# A helical minibinder for the tyrosine patch of SdhE

A loop tyrosine, with a large ring to pack against and a hydroxyl to hydrogen-bond with, is the most distinctive residue of this site on SdhE, an FAD assembly factor from Alphaproteobacteria. On one side lies a helix bearing a second tyrosine, a lysine and an arginine. On the other, the loop continues through a glycine and a phenylalanine, near a polar edge.

Target sequence: MLDPRKKRLVYRANYRGFKEADLILGGYAKANIDSMSESEVLMFEELLEAKDHDIYAWITGSQPVPDVYDTPLLARLKAFKPTV

Starting minibinder, 92 residues: SEAKRVSRRVDDVFFAMFALLTDNPSSKLNPLFRRFERLNGRFARSVHAYDLLESAGRATPAVTRRFIRTLNRIEVKGLRLKREIERAIASQ

A model of the two together, with the target as the first chain:
């Protein structure tokens, strides 16, 4: 059984209501959730409090990343290639 | 804000359903999981649409009241569905 904190992270990442964000955030979470450190979980939880269109703009580079979200996690999300 | 508090309250209902469905995988629950996905999709799209209006400076009090009304209606349906899921699990 997946730890409840990680289960909520997967839920929040997959059900954003914005298809492009769902693919990247949900895909990354599913691919990495079992090996995520506590610090990466915290970074992800903080990121998911932001609005979806902002997150997507930061990942794609169409808007500058605020310092608080300019983390190793965001760099990994920018590099992530969803299979769909 | 009230919009944020209501959104979090409804999110907790849907997460509870997600946890129940994923902790109890069963082909007999598949129709309920599909209903969860449809209803949760409506919730998520409603929040996304409101977030876009808020970012554009267009979340007037009237828009916000309509959003909260929509989330309250979705919550009622969600709690009803959660009870159905709970009953289906208990009958296995």
């Amino acid at each position: 059984m997946l730890d409840p904190r990680k289960k909520r992270l997967v839920y929040r990442a997959n059900y954003r209501g914005f298809k492009e964000a769902d693919l990247i955030l949900g895909g990354y979470a599913k691919a990495n959730i079992d090996s995520m450190s506590e610090s990466e979980v915290l970074m992800f939880e903080e990121l998911l409090e932001a609005k979806d269109h902002d997150i997507y703009a930061w990942i794609t580079g169409s808007q500058p990343v605020p310092d608080v979200y300019d983390t190793p996690l965001l760099a990994r999300l920018k590099a992530f290639k969803p299979t769909v | 804000s009230e919009a944020k508090r209501v959104s979090r309250r409804v999110d907790d209902v849907f997460f509870a359903m997600f946890a129940l469905l994923t902790d109890n995988p069963s082909s007999k629950l598949n129709p309920l999981f599909r209903r969860f996905e449809r209803l949760n999709g409506r919730f998520a799209r409603s929040v996304h649409a409101y977030d876009l209006l808020e970012s554009a400076g267009r979340a007037t009090p009237a828009v916000t009241r309509r959003f909260i009304r929509t989330l309250n209606r979705i919550e009622v349906k969600g709690l009803r569905l959660k009870r159905e899921i709970e009953r289906a699990i208990a009958s296995q």

Every structure and binding verdict here comes from computation, with no experiment behind it.

At the start, binder helix 1 lays F15 and F18 against the target's K7 and Y11, while acidic side chains pair with the target's K7 and R8. Helix 2 runs past the loop tyrosine, target Y15, to the target's K51 and H53. Each step makes substitutions in the reference, the best design so far, and is judged against it.

## The two tyrosines and their surroundings

Step 1, E37F, is predicted to diminish binding. The binder's E37, on helix 2, only grazes target Y15, whereas phenylalanine packs against it. However, binder N40 loses its packing on both target tyrosines, so the new ring may displace a useful neighbour. The starting design remains the reference.

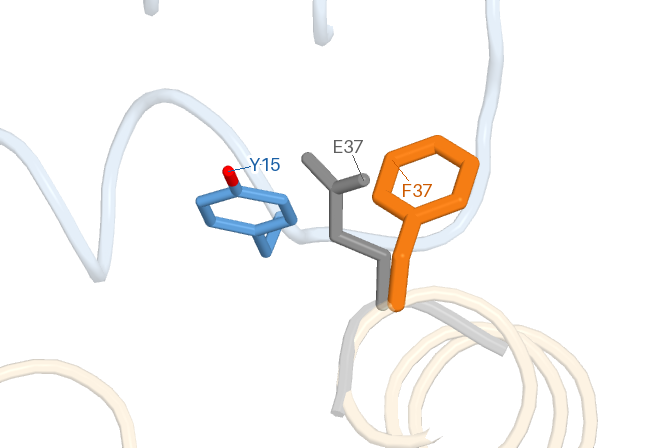
E37F beside target Y15, with the old side chain in gray, the new one in orange and target residues in blue. The close-ups each come from a single predicted structure, whose polar contacts are dashed; the text goes by what most predictions agree on, which may be fewer bonds.

Step 2, D11S, is predicted to boost binding and becomes the reference. This helix 1 position gives up a salt bridge to target R8, and the serine merely brushes target Y11. Nearby, binder F14 begins packing on Y11. A smaller, neutral residue plausibly lets helix 1 settle against the tyrosine, while binder D12 remains to pair with the arginine.

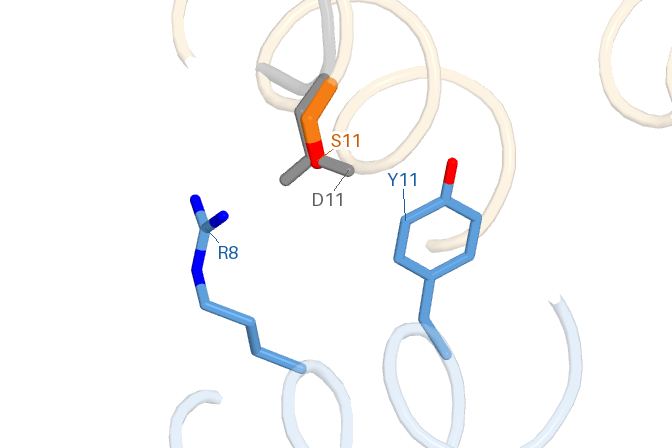
D11S with the target's R8 and Y11.

With F43T+D51W in step 3, predicted binding diminishes, and the reference stands. On helix 2, F43 has a light touch on target Y11 and D51 packs on target K51; neither replacement holds a steady contact. Binder F14 also leaves Y11, and binder S55 loses its hydrogen bond to target H53. Either substitution could be responsible.

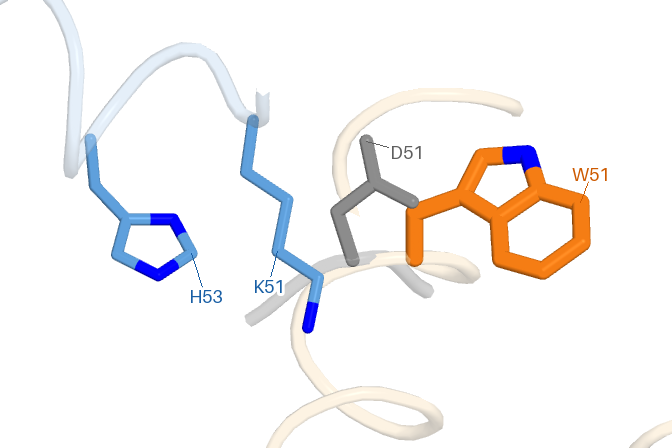
D51W with the target's K51 and H53.

Step 4 brings F15Q, which is predicted to diminish binding sharply and is dropped. The binder's F15 packs on the target's K7, R8 and Y11, and with glutamine there the complex has no reliable modelled arrangement. A broad, nonpolar ring suits the tyrosine and the hydrocarbon stems of lysine and arginine, a fit that a flexible amide probably cannot reproduce.

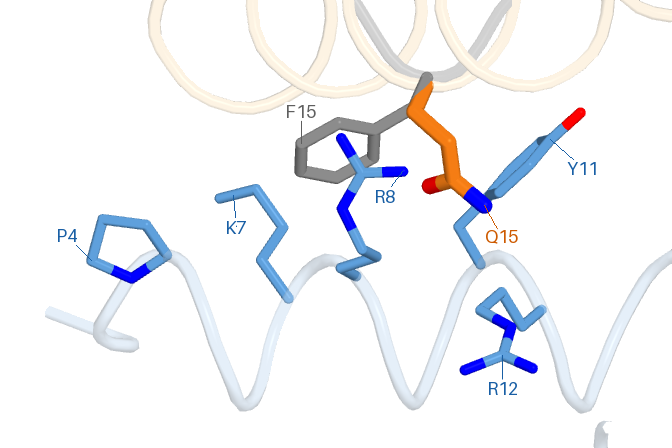
F15Q laid onto the earlier design's pose, with the target's P4, K7, R8, Y11 and R12.

## Helix 2 and its neighbours on helix 1

For N40D+E54Y, step 5, the prediction is greatly diminished binding, so neither is kept. Aspartate preserves N40's hydrogen bond to target Y11 and its packing on both tyrosines, and binder F36 gains packing on Y15. Tyrosine at 54 forfeits the salt bridge to target K51 without finding a steady partner, and binder S55 loses its bond to H53. Those losses may matter, as may the cost of placing a charge against aromatic rings at 40.

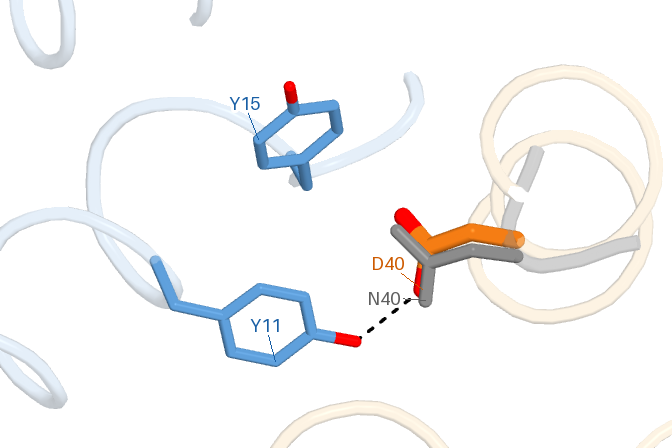
N40D with the target's Y11 and Y15.

Step 6 tries N40V+L52E, which is predicted to boost binding and gives a new reference. Valine drops the contacts with target Y11 but packs on Y15, as binder F36 now does too. Glutamate at 52 replaces leucine's packing on target H53 with a hydrogen bond. The gain comes despite the loss of binder T22's hydrogen bond to K7, D51's packing on K51 and E54's salt bridge to K51. A compact nonpolar group by the tyrosine and a polar partner for the histidine both make sense, but their contributions cannot be separated.

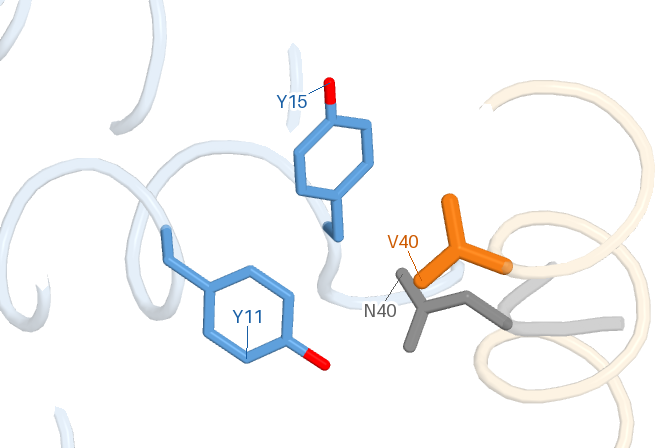
N40V with the target's Y11 and Y15.

F18S+F33L, in step 7, is expected to diminish binding severely and is discarded. The binder's F18 spans the target's K7, Y11 and Y15, while F33 only skims Y15. The variant cannot be placed on the target with confidence. Shrinking F18 to serine removes far more contact surface and is the likelier cause, though it is not tested alone.

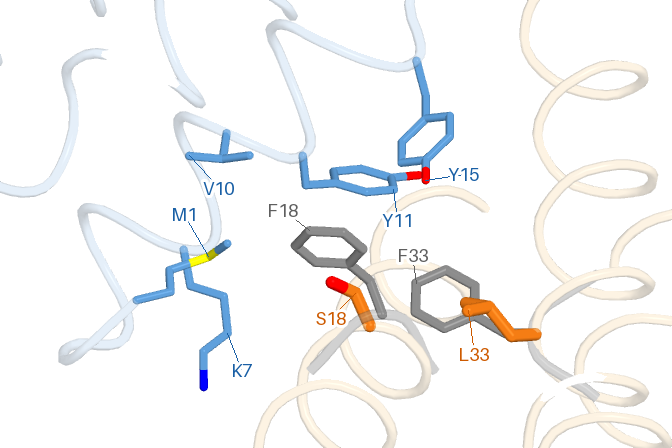
F18S+F33L laid onto the earlier design's pose, with the target's M1, K7, V10, Y11 and Y15.

In step 8, D12E+F33K earns a predicted boost in binding and takes over as the reference. Glutamate keeps the salt bridge to target R8, while lysine at 33 makes no lasting target contact. Elsewhere on the binder, S11 gains a hydrogen bond to Y11, E37 gains one to Y15, and T22 packs on K7. The longer acid may give helix 1 more freedom to seat itself, or removing the ring at 33 may free space near Y15.

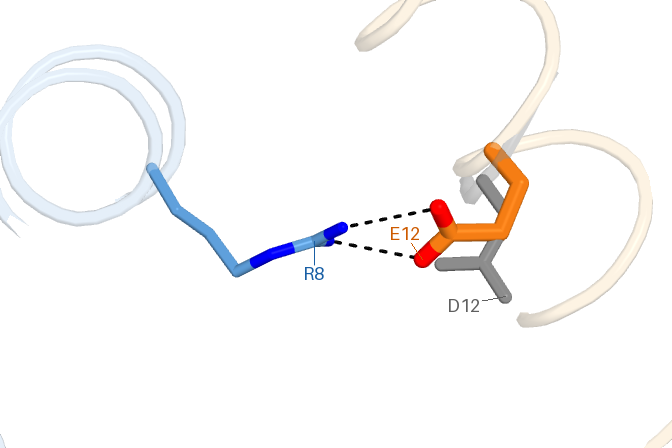
D12E with the target's R8.

Step 9, S55L, leaves predicted binding essentially unchanged and is not adopted. In this reference, binder S55 makes only glancing contact with target K51, and leucine does the same. The position seems too peripheral for added nonpolar surface to count.

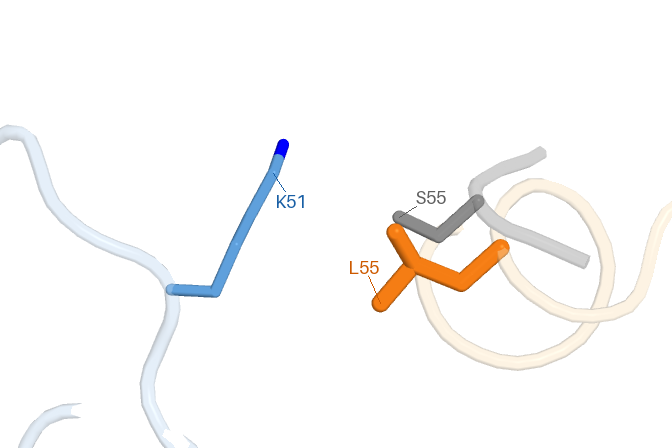
S55L with the target's K51.

## The K7 and R8 face

Step 10, D23I+R45Y, is predicted to diminish binding greatly, and the reference holds. Isoleucine on helix 1 still packs on target M1 but cannot make D23's salt bridge to K7, and binder T22 also slips off that lysine. On helix 2, R45 packs on target G17, which the tyrosine scarcely reaches. Leaving K7 without its acidic partner is a plausible cost, although the weaker loop contact may share the blame.

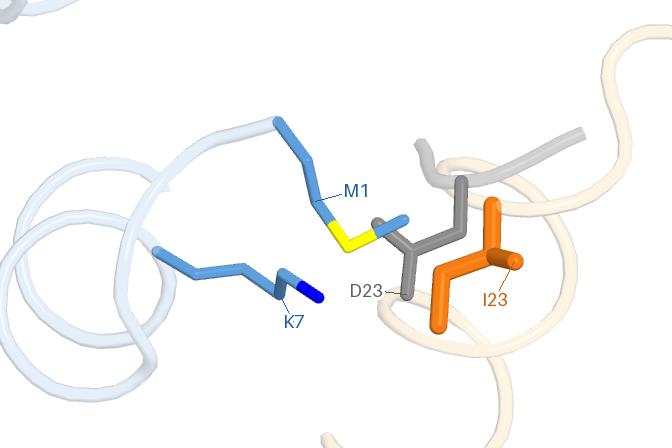
D23I with the target's M1 and K7.

A19W follows in step 11 and diminishes predicted binding, so alanine stays. The binder's A19 just brushes target K7, while tryptophan packs on both P4 and K7. In exchange, binder T22 loses K7 and, over on helix 2, A44 loses target Y15. That distant loss suggests the bulky ring shifts how the whole binder sits.

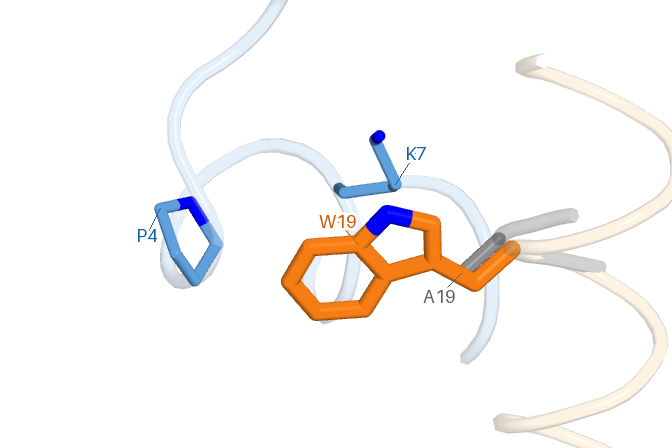
A19W with the target's P4 and K7.

Step 12 combines E12Y+F36I; binding is predicted to diminish steeply, and the pair is set aside. The binder gives up both the acid that pairs with target R8 and a ring that packs on target Y15. No dependable binding geometry emerges, so the damage cannot be traced to one position.

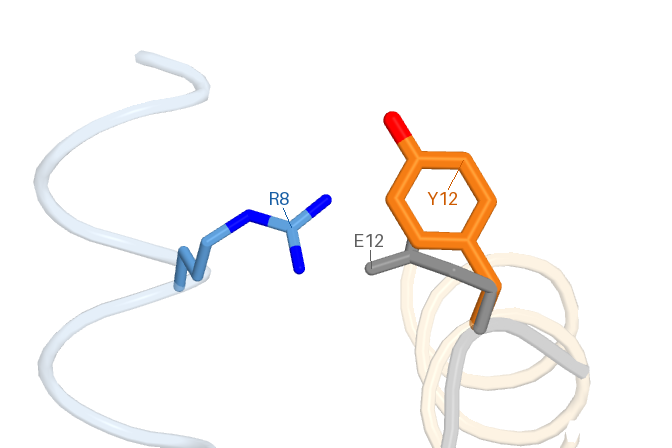
E12Y laid onto the earlier design's pose, with the target's R8.

## The loop from Y15 to F18

Step 13, F15L+H48W, is predicted to diminish binding and is not carried forward. Leucine retains packing on the target's R8 and Y11 but no longer reaches K7. The binder's H48, on helix 2, packs on the target's G17, F18 and D52 and hydrogen-bonds to D52; tryptophan keeps only G17 and F18. Binder S11's backbone hydrogen bond to Y11 and A44's packing on Y15 also go. Both replacements appear to do just part of the original job.

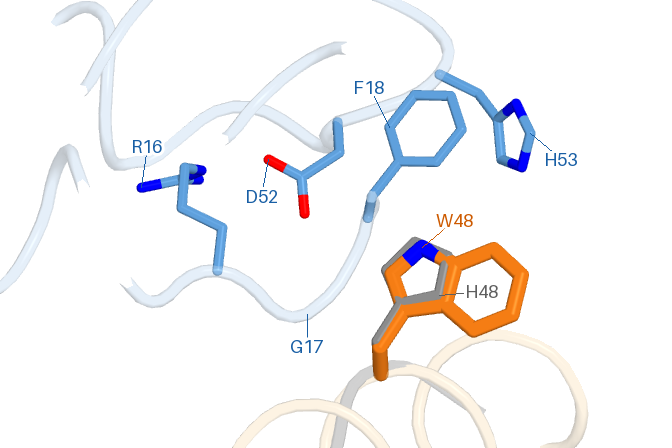
H48W with the target's R16, G17, F18, D52 and H53.

E12D+H48N, step 14, comes with diminished predicted binding, leaving the reference in place. The shorter acid hardly reaches target R8. Asparagine holds target G17 but loses the target's F18 and D52, and binder A44 comes off Y15. Aspartate at 12 does form the salt bridge in earlier designs, so its reach evidently depends on the surrounding residues.

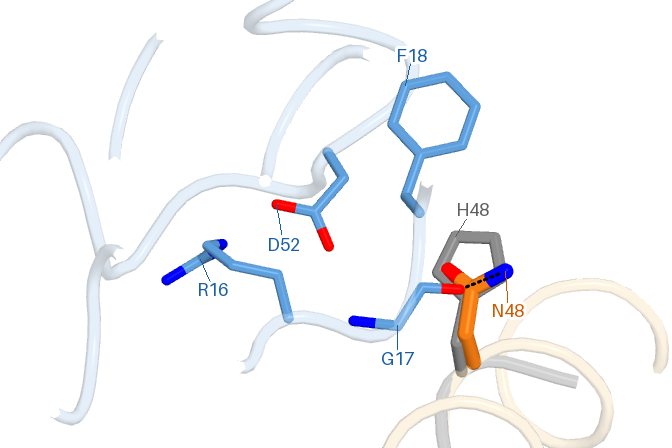
H48N with the target's R16, G17, F18 and D52.

In step 15, V40W is predicted to diminish binding by a wide margin and is rejected. Tryptophan extends valine's packing on target Y15 to R16 and G17. Meanwhile, binder A44 loses Y15, and binder H48 loses its packing on target F18 and its hydrogen bond to target D52. The large ring probably props helix 2 away from the loop, costing more than its own contacts return.

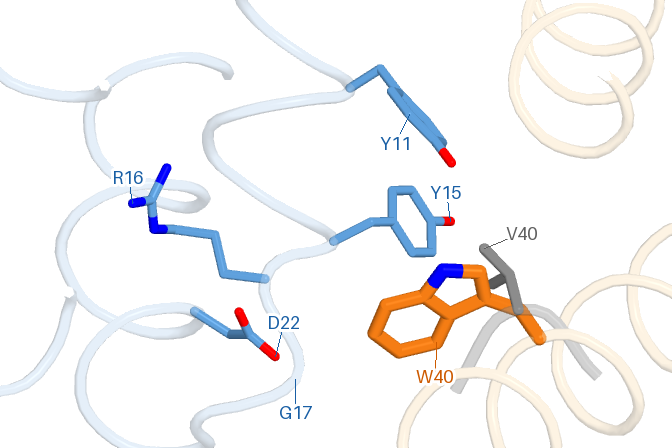
V40W with the target's Y11, Y15, R16, G17 and D22.

## The binder's aromatic positions

Step 16, E12L+F15H, greatly diminishes predicted binding and is not kept. The reference uses E12 for the salt bridge to target R8 and F15 for packing on K7, R8 and Y11; the variant has no trustworthy placement. Leucine cannot pair with a charge, and histidine is smaller and more polar than phenylalanine, so both may weaken the same patch.

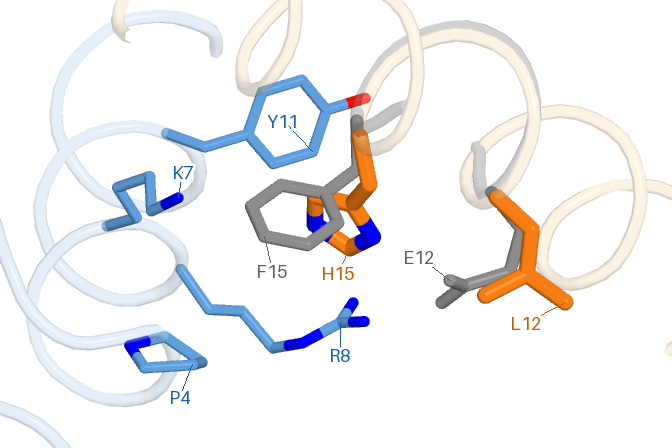
E12L+F15H laid onto the earlier design's pose, with the target's P4, K7, R8 and Y11.

With A19V+F43W in step 17, predicted binding stays about level, and the reference is retained. Light touches become packing contacts, valine on target K7 and tryptophan on target Y11, while binder T22 loses K7. The changes may offset each other; the contacts alone do not explain why the added packing brings no gain.

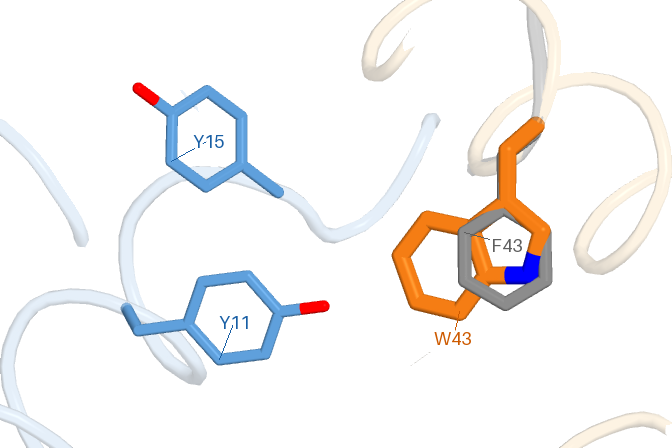
F43W with the target's Y11 and Y15.

For step 18, F36L+E52S, the model predicts heavily diminished binding, and the reference is unchanged. The pair replaces the ring packed on target Y15 and the glutamate hydrogen-bonded to target H53, and no convincing complex results. As in step 12, an aliphatic residue at 36 accompanies a large drop, but again a second substitution clouds the cause.

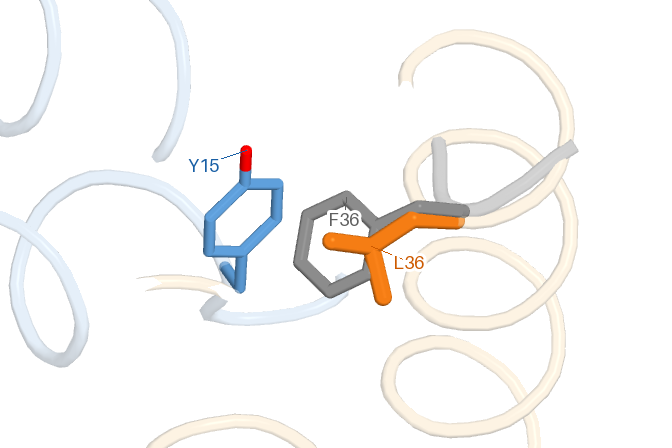
F36L laid onto the earlier design's pose, with the target's Y15.

## The assembled interface

The best design is the reference from step 8, carrying D11S+D12E+F33K+N40V+L52E. Its modelled interface is confident, and it is predicted to bind far better than the start.

Final sequence: SEAKRVSRRVSEVFFAMFALLTDNPSSKLNPLKRRFERLVGRFARSVHAYDELESAGRATPAVTRRFIRTLNRIEVKGLRLKREIERAIASQ

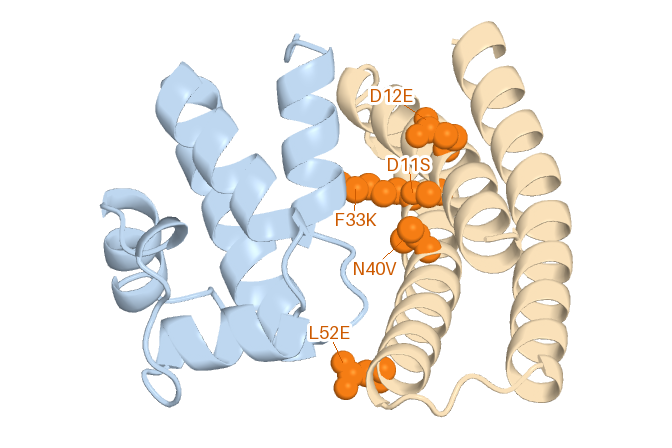
The whole final complex, with the target in pale blue, the binder in pale orange and side chains that differ from the start as orange spheres.

## What SdhE wants from a binder

On helix 1, the predictions favor an aromatic core with acids at its edges. Binder F14, F15 and F18 pack around target Y11, and the evidence for phenylalanine is most direct at 15. E12 pairs with target R8 and D23 with target K7, while position 11 does better as a small, neutral serine than as another acid.

On helix 2, they favor a close fit around target Y15: a ring at 36, a hydrogen-bonding glutamate at 37 and compact side chains at 40 and 44. Beyond it, binder H48 combines loop packing with a hydrogen bond to target D52, and binder E52 bonds to target H53. Support for F18, F36, H48, V40 and the acids at 12, 23 and 52 rests largely on paired substitutions, so their individual weights remain uncertain. Contacts with target K51 appear dispensable.

The predictions argue against polar replacements in the aromatic core and against removing the acids at 12 and 23. They also disfavor tryptophan at 19 or 40 and phenylalanine at 37, each of which gains contacts of its own while other binder residues lose theirs.